# Designing a minibinder against a winged helix-turn-helix protein

How does a helical binder grip a surface where oily side chains lie beside charged ones and exposed backbone? Covering nonpolar groups is favorable, but burying a polar group without a partner has a cost. That is the problem posed by this winged helix-turn-helix domain-containing protein from Enterobacterales. All structures and outcomes here are computed, and none has been tested experimentally.

The target: MSPIEEIRFGEWRLYPALRLLLHRETAVQLTTRAFDVLLELIRAEGEPLSKDMLLTRVWGNEVVEENNLQAQISAIRRVLGKDRNLIVTEFGHGYRFAGILHHPSSSSSPQASPLVQSSALLTPLLGRG

The starting binder, with three helices: NKKKLKKKMKKLLKKILKLLEEFQKSGASEEVLQLIQQAINAYANFQYKDSDNYKEDYKKYKKEIVKFIKKLEKLKKKLKKKNQ

In silico complex, binder last:
Amino acid sequence: MSPIEEIRFGEWRLYPALRLLLHRETAVQLTTRAFDVLLELIRAEGEPLSKDMLLTRVWGNEVVEENNLQAQISAIRRVLGKDRNLIVTEFGHGYRFAGILHHPSSSSSPQASPLVQSSALLTPLLGRG
Amino acid sequence: NKKKLKKKMKKLLKKILKLLEEFQKSGASEEVLQLIQQAINAYANFQYKDSDNYKEDYKKYKKEIVKFIKKLEKLKKKLKKKNQ
Repeated sequence: MSPIEEIRFGEWRLYPALRLLLHRETAVQLTTRAFDVLLELIRAEGEPLSKDMLLTRVWGNEVVEENNLQAQISAIRRVLGKDRNLIVTEFGHGYRFAGILHHPSSSSSPQASPLVQSSALLTPLLGRG
Repeated sequence: NKKKLKKKMKKLLKKILKLLEEFQKSGASEEVLQLIQQAINAYANFQYKDSDNYKEDYKKYKKEIVKFIKKLEKLKKKLKKKNQ
């Protein structure tokens, strides 16, 4: 048996295996493609993903226009509401997730807290090119 | 009215989420994941679909969710006995 992955940011919880996004205890609806785009951005941990990379990772070998990606980004921002700035447009480079992530189900133990610095989690995500 | 029933349904979702958190720490079998998914689907079917007969839909989906919660609670107790 394995832990159920949970990703937390702000008042949001995301469960990839359940394809579930929660805000404060309320289930939030996203289309399959919007959920996949959001998950890719979150899993990049602050690294920008190019439009081409997102298109390839979410739509695979399908030939789709960039406006499909823009539509998914817009849907995600609409769902996020006041937190829409968690999805940042990197002009000329694509999109990134700017939230502070917590992976309690992915962490091995609480001892990671003394060894883990808040700035260190943000710095590696932002400093990587 | 439907607003009151949606609040009651949200209480059931909170029960599902508490069970999910407990299984996160101990691990979850495929059976547990399937039961949680089914309960969330039943919640969503009531919460987000328009219905002319929302009172009957509430009774239907509540019954389904309670059934899944009971199965999850039994699996949780079984897991605790093994880990004693």

In each round, a script mutates the current lead, the best binder so far, and the variant is compared with it.

## L20F

In the binder's first helix, L20 rests against the target's I4, Y15 and L18. What happens with phenylalanine there? Predicted binding is weaker, so leucine stays. The variant finds no reliable docking position, perhaps because the rigid ring fits this patch poorly.

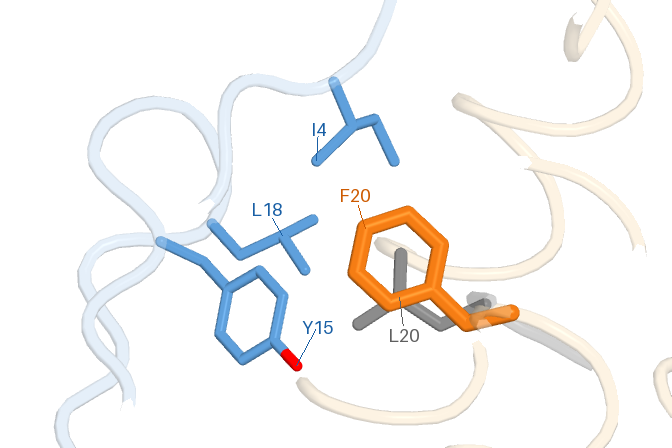
L20F by target I4, Y15 and L18, with the old side chain gray, the new one orange and target residues blue. Only one of the repeated predictions is pictured each time, with dashes for its possible hydrogen bonds; the text counts only contacts that most of the models share.

## L79F

The binder's L79, in the third helix, touches the target's M1. Does a ring here make a difference? Predicted binding hardly moves, and the mutation is dropped. F79 holds no lasting contact, suggesting that the link to M1 contributes little.

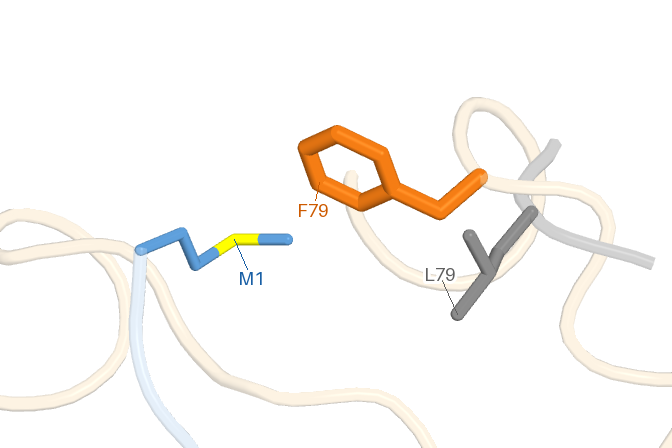
L79F beside target M1.

## G27L

G27, in a binder loop, grazes target M1 and S2. What does adding a leucine side chain do? Predicted binding is about the same, and glycine remains. L27 meets M1 while binder L79 loses it, so one contact may simply replace another.

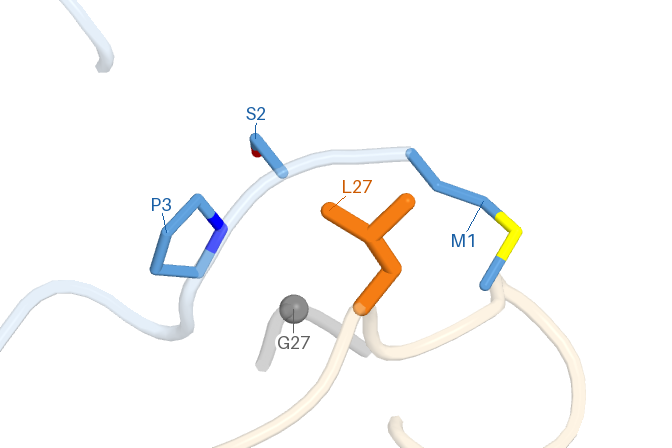
G27L with target M1, S2 and P3.

## Q37D and Y48H

In the binder's second helix, Q37 brushes target A17 and L18, while Y48 hydrogen-bonds to the backbone of target A27 and leans on Q29. How do aspartate and histidine fare? The pair weakens predicted binding and is discarded. No dependable pose emerges. A carboxylate near nonpolar groups or a smaller, more polar ring could be responsible.

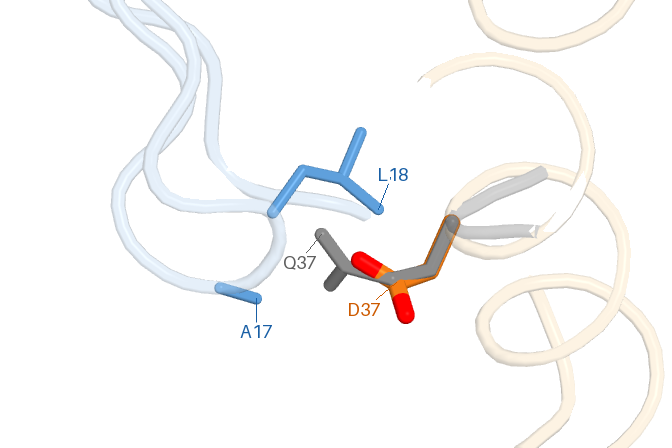
Q37D near target A17 and L18, with the variant overlaid on the earlier pose.

## V32I and Y48F

Binder V32, in the second helix, has no regular target partner, whereas Y48 has its hydrogen bond to target A27. What if V32 gains a carbon and Y48 loses its hydroxyl? Predicted binding is stronger, and both mutations enter the current lead. I32 still lacks a stable contact, and F48 keeps target Q29 without the hydrogen bond. That bond appears dispensable, though neither mutation can claim the gain alone.

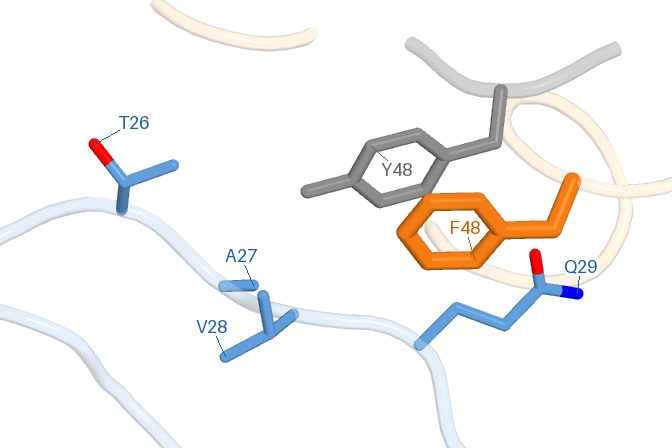
Y48F alongside target T26, A27, V28 and Q29.

## L13K

L13, in the binder's first helix, lies against target A27. How does lysine compare? Predicted binding becomes much weaker, and the lead stands. The complex has no trustworthy pose, plausibly because a charge is costly to bury against a nonpolar surface.

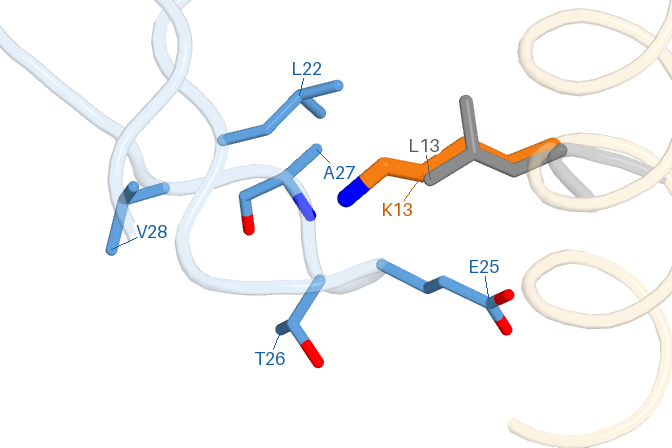
L13K near target L22, E25 and A27, with the variant superimposed on the earlier pose.

## Q37R

Binder Q37 skims target A17, L18 and R19. What does arginine bring? It strengthens predicted binding and is kept. R37 only grazes A17 and L18, and binder L17 loses touch with target E25, so the contacts do not explain the gain.

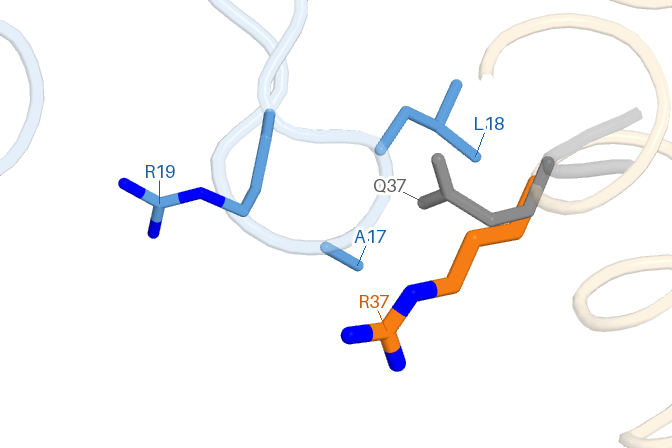
Q37R with target A17, L18 and R19.

## L17A and Y43F

The binder's L17, in the first helix, covers target L22, and its Y43, in the second, meets target A27. What follows from trimming both? Predicted binding is far weaker, and neither is retained. The docking is uncertain. Alanine probably leaves L22 poorly covered, but the missing hydroxyl could also matter.

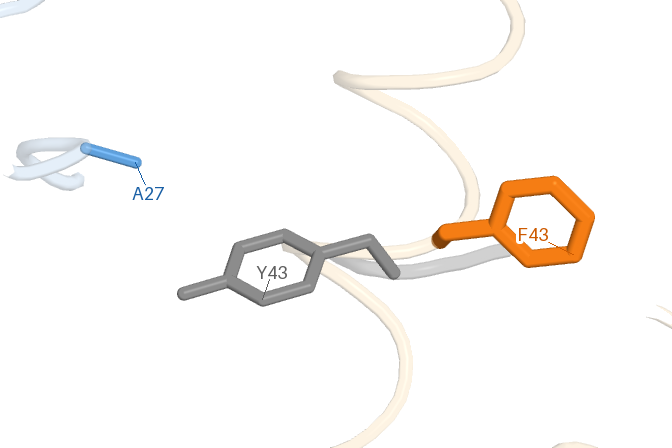
Y43F beside target A27, with the variant placed on the earlier pose.

## I36V

I36, in the binder's second helix, sits on target L18. Does removing one carbon register? It does: predicted binding weakens, and isoleucine stays. V36 still reaches L18, and binder K14 picks up target E25. The shorter side chain may fill the space less snugly.

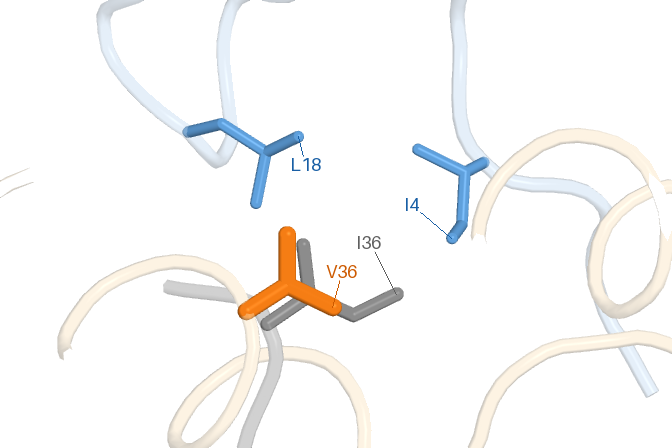
I36V with target I4 and L18.

## L20M and F48G

Binder L20 contacts target I4, Y15 and L18, while F48 lies over target A27 and Q29. Where do methionine and glycine take the design? To much weaker predicted binding, so both are rejected. No convincing pose remains. Glycine removes the ring and tends to destabilize helices, but methionine may share the blame.

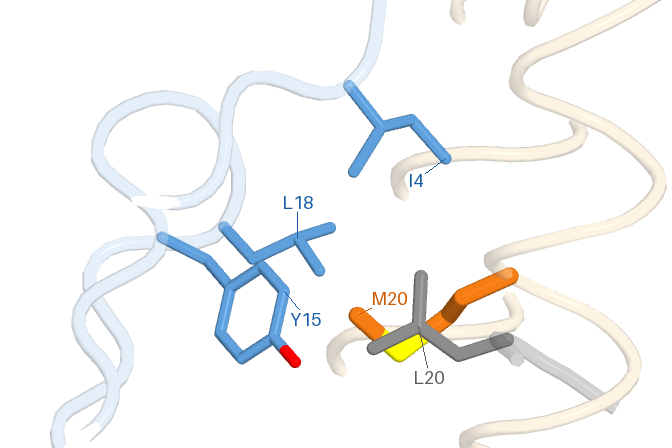
L20M by target I4, Y15 and L18.

## L17A and L33A

Binder L17 rests on target L22, and L33, in the second helix, on target I4. What if both become alanine? Predicted binding falls sharply, leaving the lead unchanged. The variant has no well-defined placement, probably through lost nonpolar packing. L17A has now featured in two large losses, though never alone.

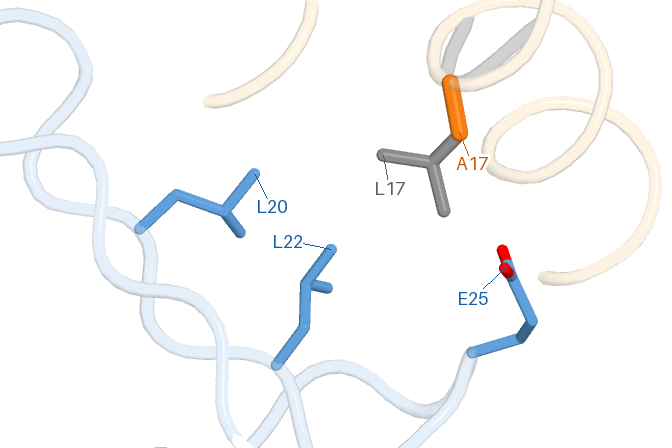
L17A near target L20, L22 and E25, with the variant overlaid on the earlier pose.

## Y43V and F48Y

Both binder rings touch target A27, and F48 also reaches Q29. How does valine at 43 combine with tyrosine at 48? Much weaker predicted binding rules the pair out. V43 has no consistent contact, Y48 lies on target V28 and Q29, and binder R37 settles against target L18. Both positions let go of A27, which may explain the loss.

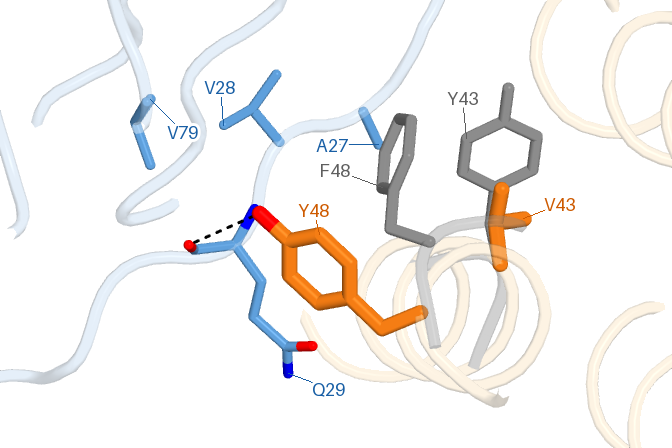
F48Y and Y43V with target A27, V28, Q29 and V79, the old binder superimposed on the new pose.

## K2R and L13F

In the binder's first helix, K2 has no regular partner, and L13 now only brushes target A27. What do arginine and phenylalanine change? Predicted binding is much stronger, and both join the current lead. R2 makes no lasting contact, while F13 presses on target L22 and A27. Binder L17 regains target E25, and binder Q24 loses a hydrogen bond to the backbone of target I4. The ring's broader nonpolar coverage is the likelier cause, although it is not tested alone.

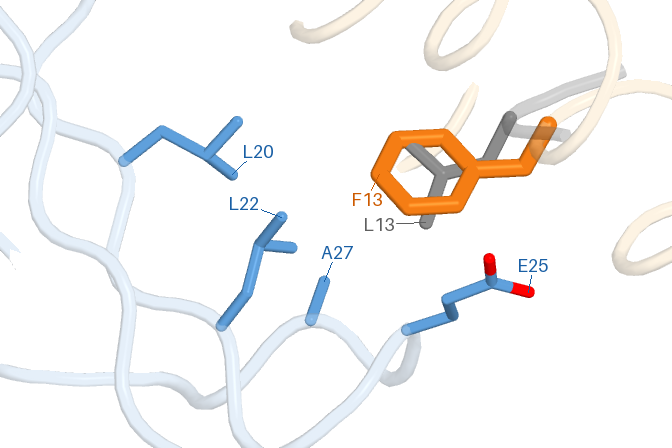
L13F among target L20, L22, E25 and A27.

## I36V and I40F

Along the binder's second helix, I36 touches target L18, and I40 touches target L18 and L20. What comes of shrinking one and enlarging the other? Predicted binding is far weaker, and both isoleucines remain. The partners are unchanged, so contacts alone give no explanation. I36V by itself cost less in an earlier lead, hinting that F40 adds a poor fit.

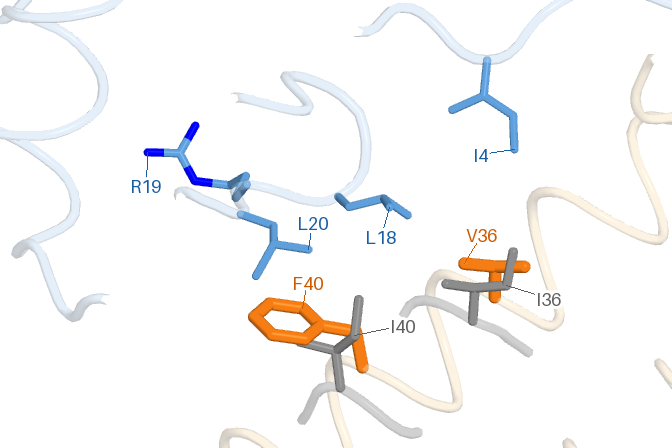
I40F and I36V with target I4, L18, R19 and L20.

## I36L

Binder I36 still sits against target L18. Does its isomer, leucine, behave differently? Predicted binding grows stronger, and L36 is carried forward. Its partner is again L18. Unlike isoleucine and valine, leucine branches farther from the backbone, which may suit both the helix and this surface.

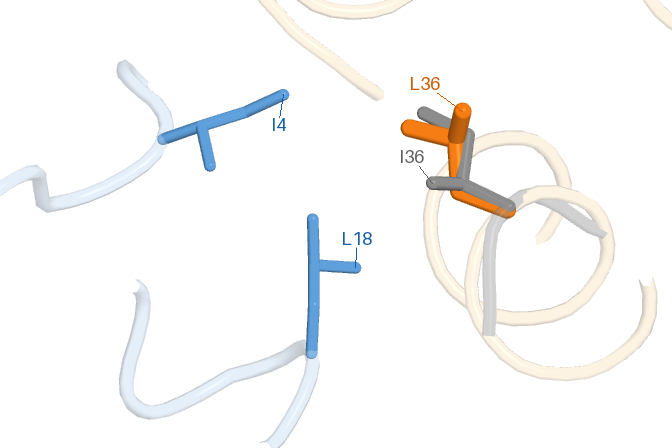
I36L by target I4 and L18, with the old binder laid over the new pose.

## Q34D

Q34, in the binder's second helix, has no persistent target contact. Does a negative charge matter here? Predicted binding is essentially unchanged, and glutamine stays. D34 also lacks a partner, which probably explains the indifference.

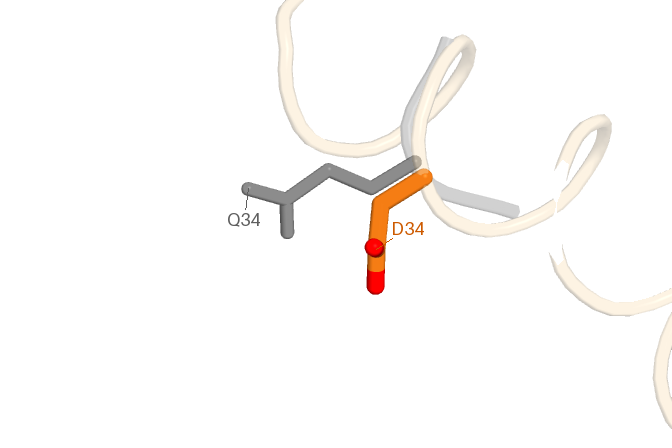
Q34D, with no target residue close enough to draw.

## N83Q

N83, late in the binder's third helix, makes no sustained target contact. What does a longer amide do? Predicted binding holds level, so the mutation is not kept. Q83 likewise engages nothing, and presumably lies too far away to matter.

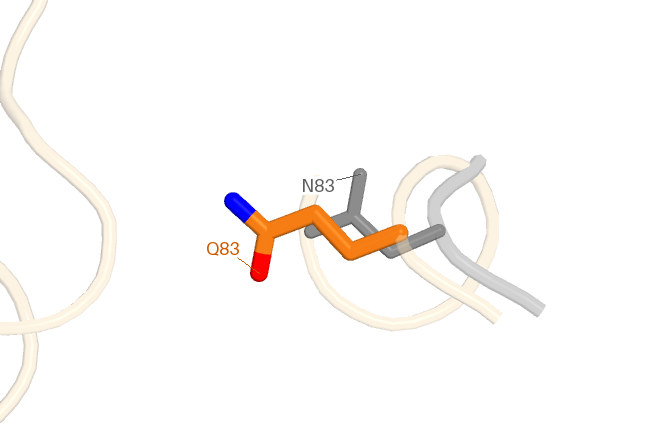
N83Q, with no target residue near enough to show.

## What this target wants

The best design carries K2R, L13F, V32I, I36L, Q37R and Y48F. Its predicted binding is much stronger than the starting binder's, and its interface is modelled with confidence.

Its sequence: NRKKLKKKMKKLFKKILKLLEEFQKSGASEEILQLLRQAINAYANFQFKDSDNYKEDYKKYKKEIVKFIKKLEKLKKKLKKKNQ

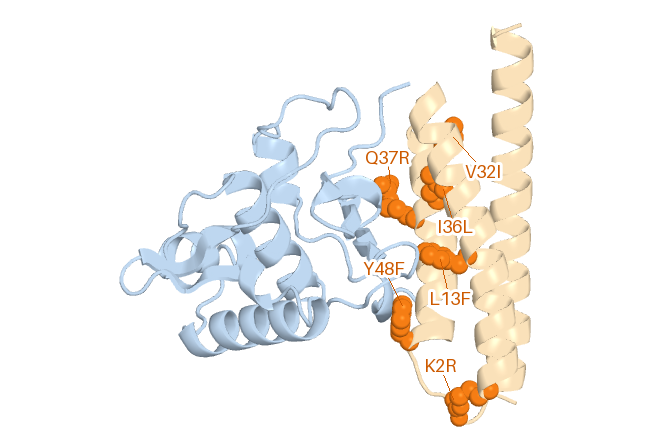
The final complex, with the target pale blue, the binder pale orange and side chains that differ from the start as orange spheres.

The predictions favor a closely fitted nonpolar face. On the binder's first helix, F13 covers target L20, L22 and A27, L17 meets target L22 and E25, and L20 lies against target I4, Y15 and L18. On the second, L33 takes target I4, L36 and I40 share target L18, and F48 covers target A27 and Q29. Leucine is preferred at binder positions 20 and 36, and the best design keeps rings at 13, 43 and 48, though mutations made in pairs leave their separate contributions uncertain.

Polar contacts complete the model. Binder E21 forms a salt bridge with target R13, despite lying near the like charge of target E25, and binder A28 pairs backbone to backbone with target S2. Arginine is favored at binder position 37, where it ends up hydrogen-bonded to the backbone of target A17.

In the binder, the predictions discourage lysine at 13, phenylalanine at 20 and valine at 36. With less certainty, they also discourage a ring at 40, aspartate at 37 and stripping down the side chains at 17, 33, 43 or 48. The mutations tried at 27, 34, 79 and 83 make little predicted difference, so attention is better spent on side-chain shape where the first two helices meet the target.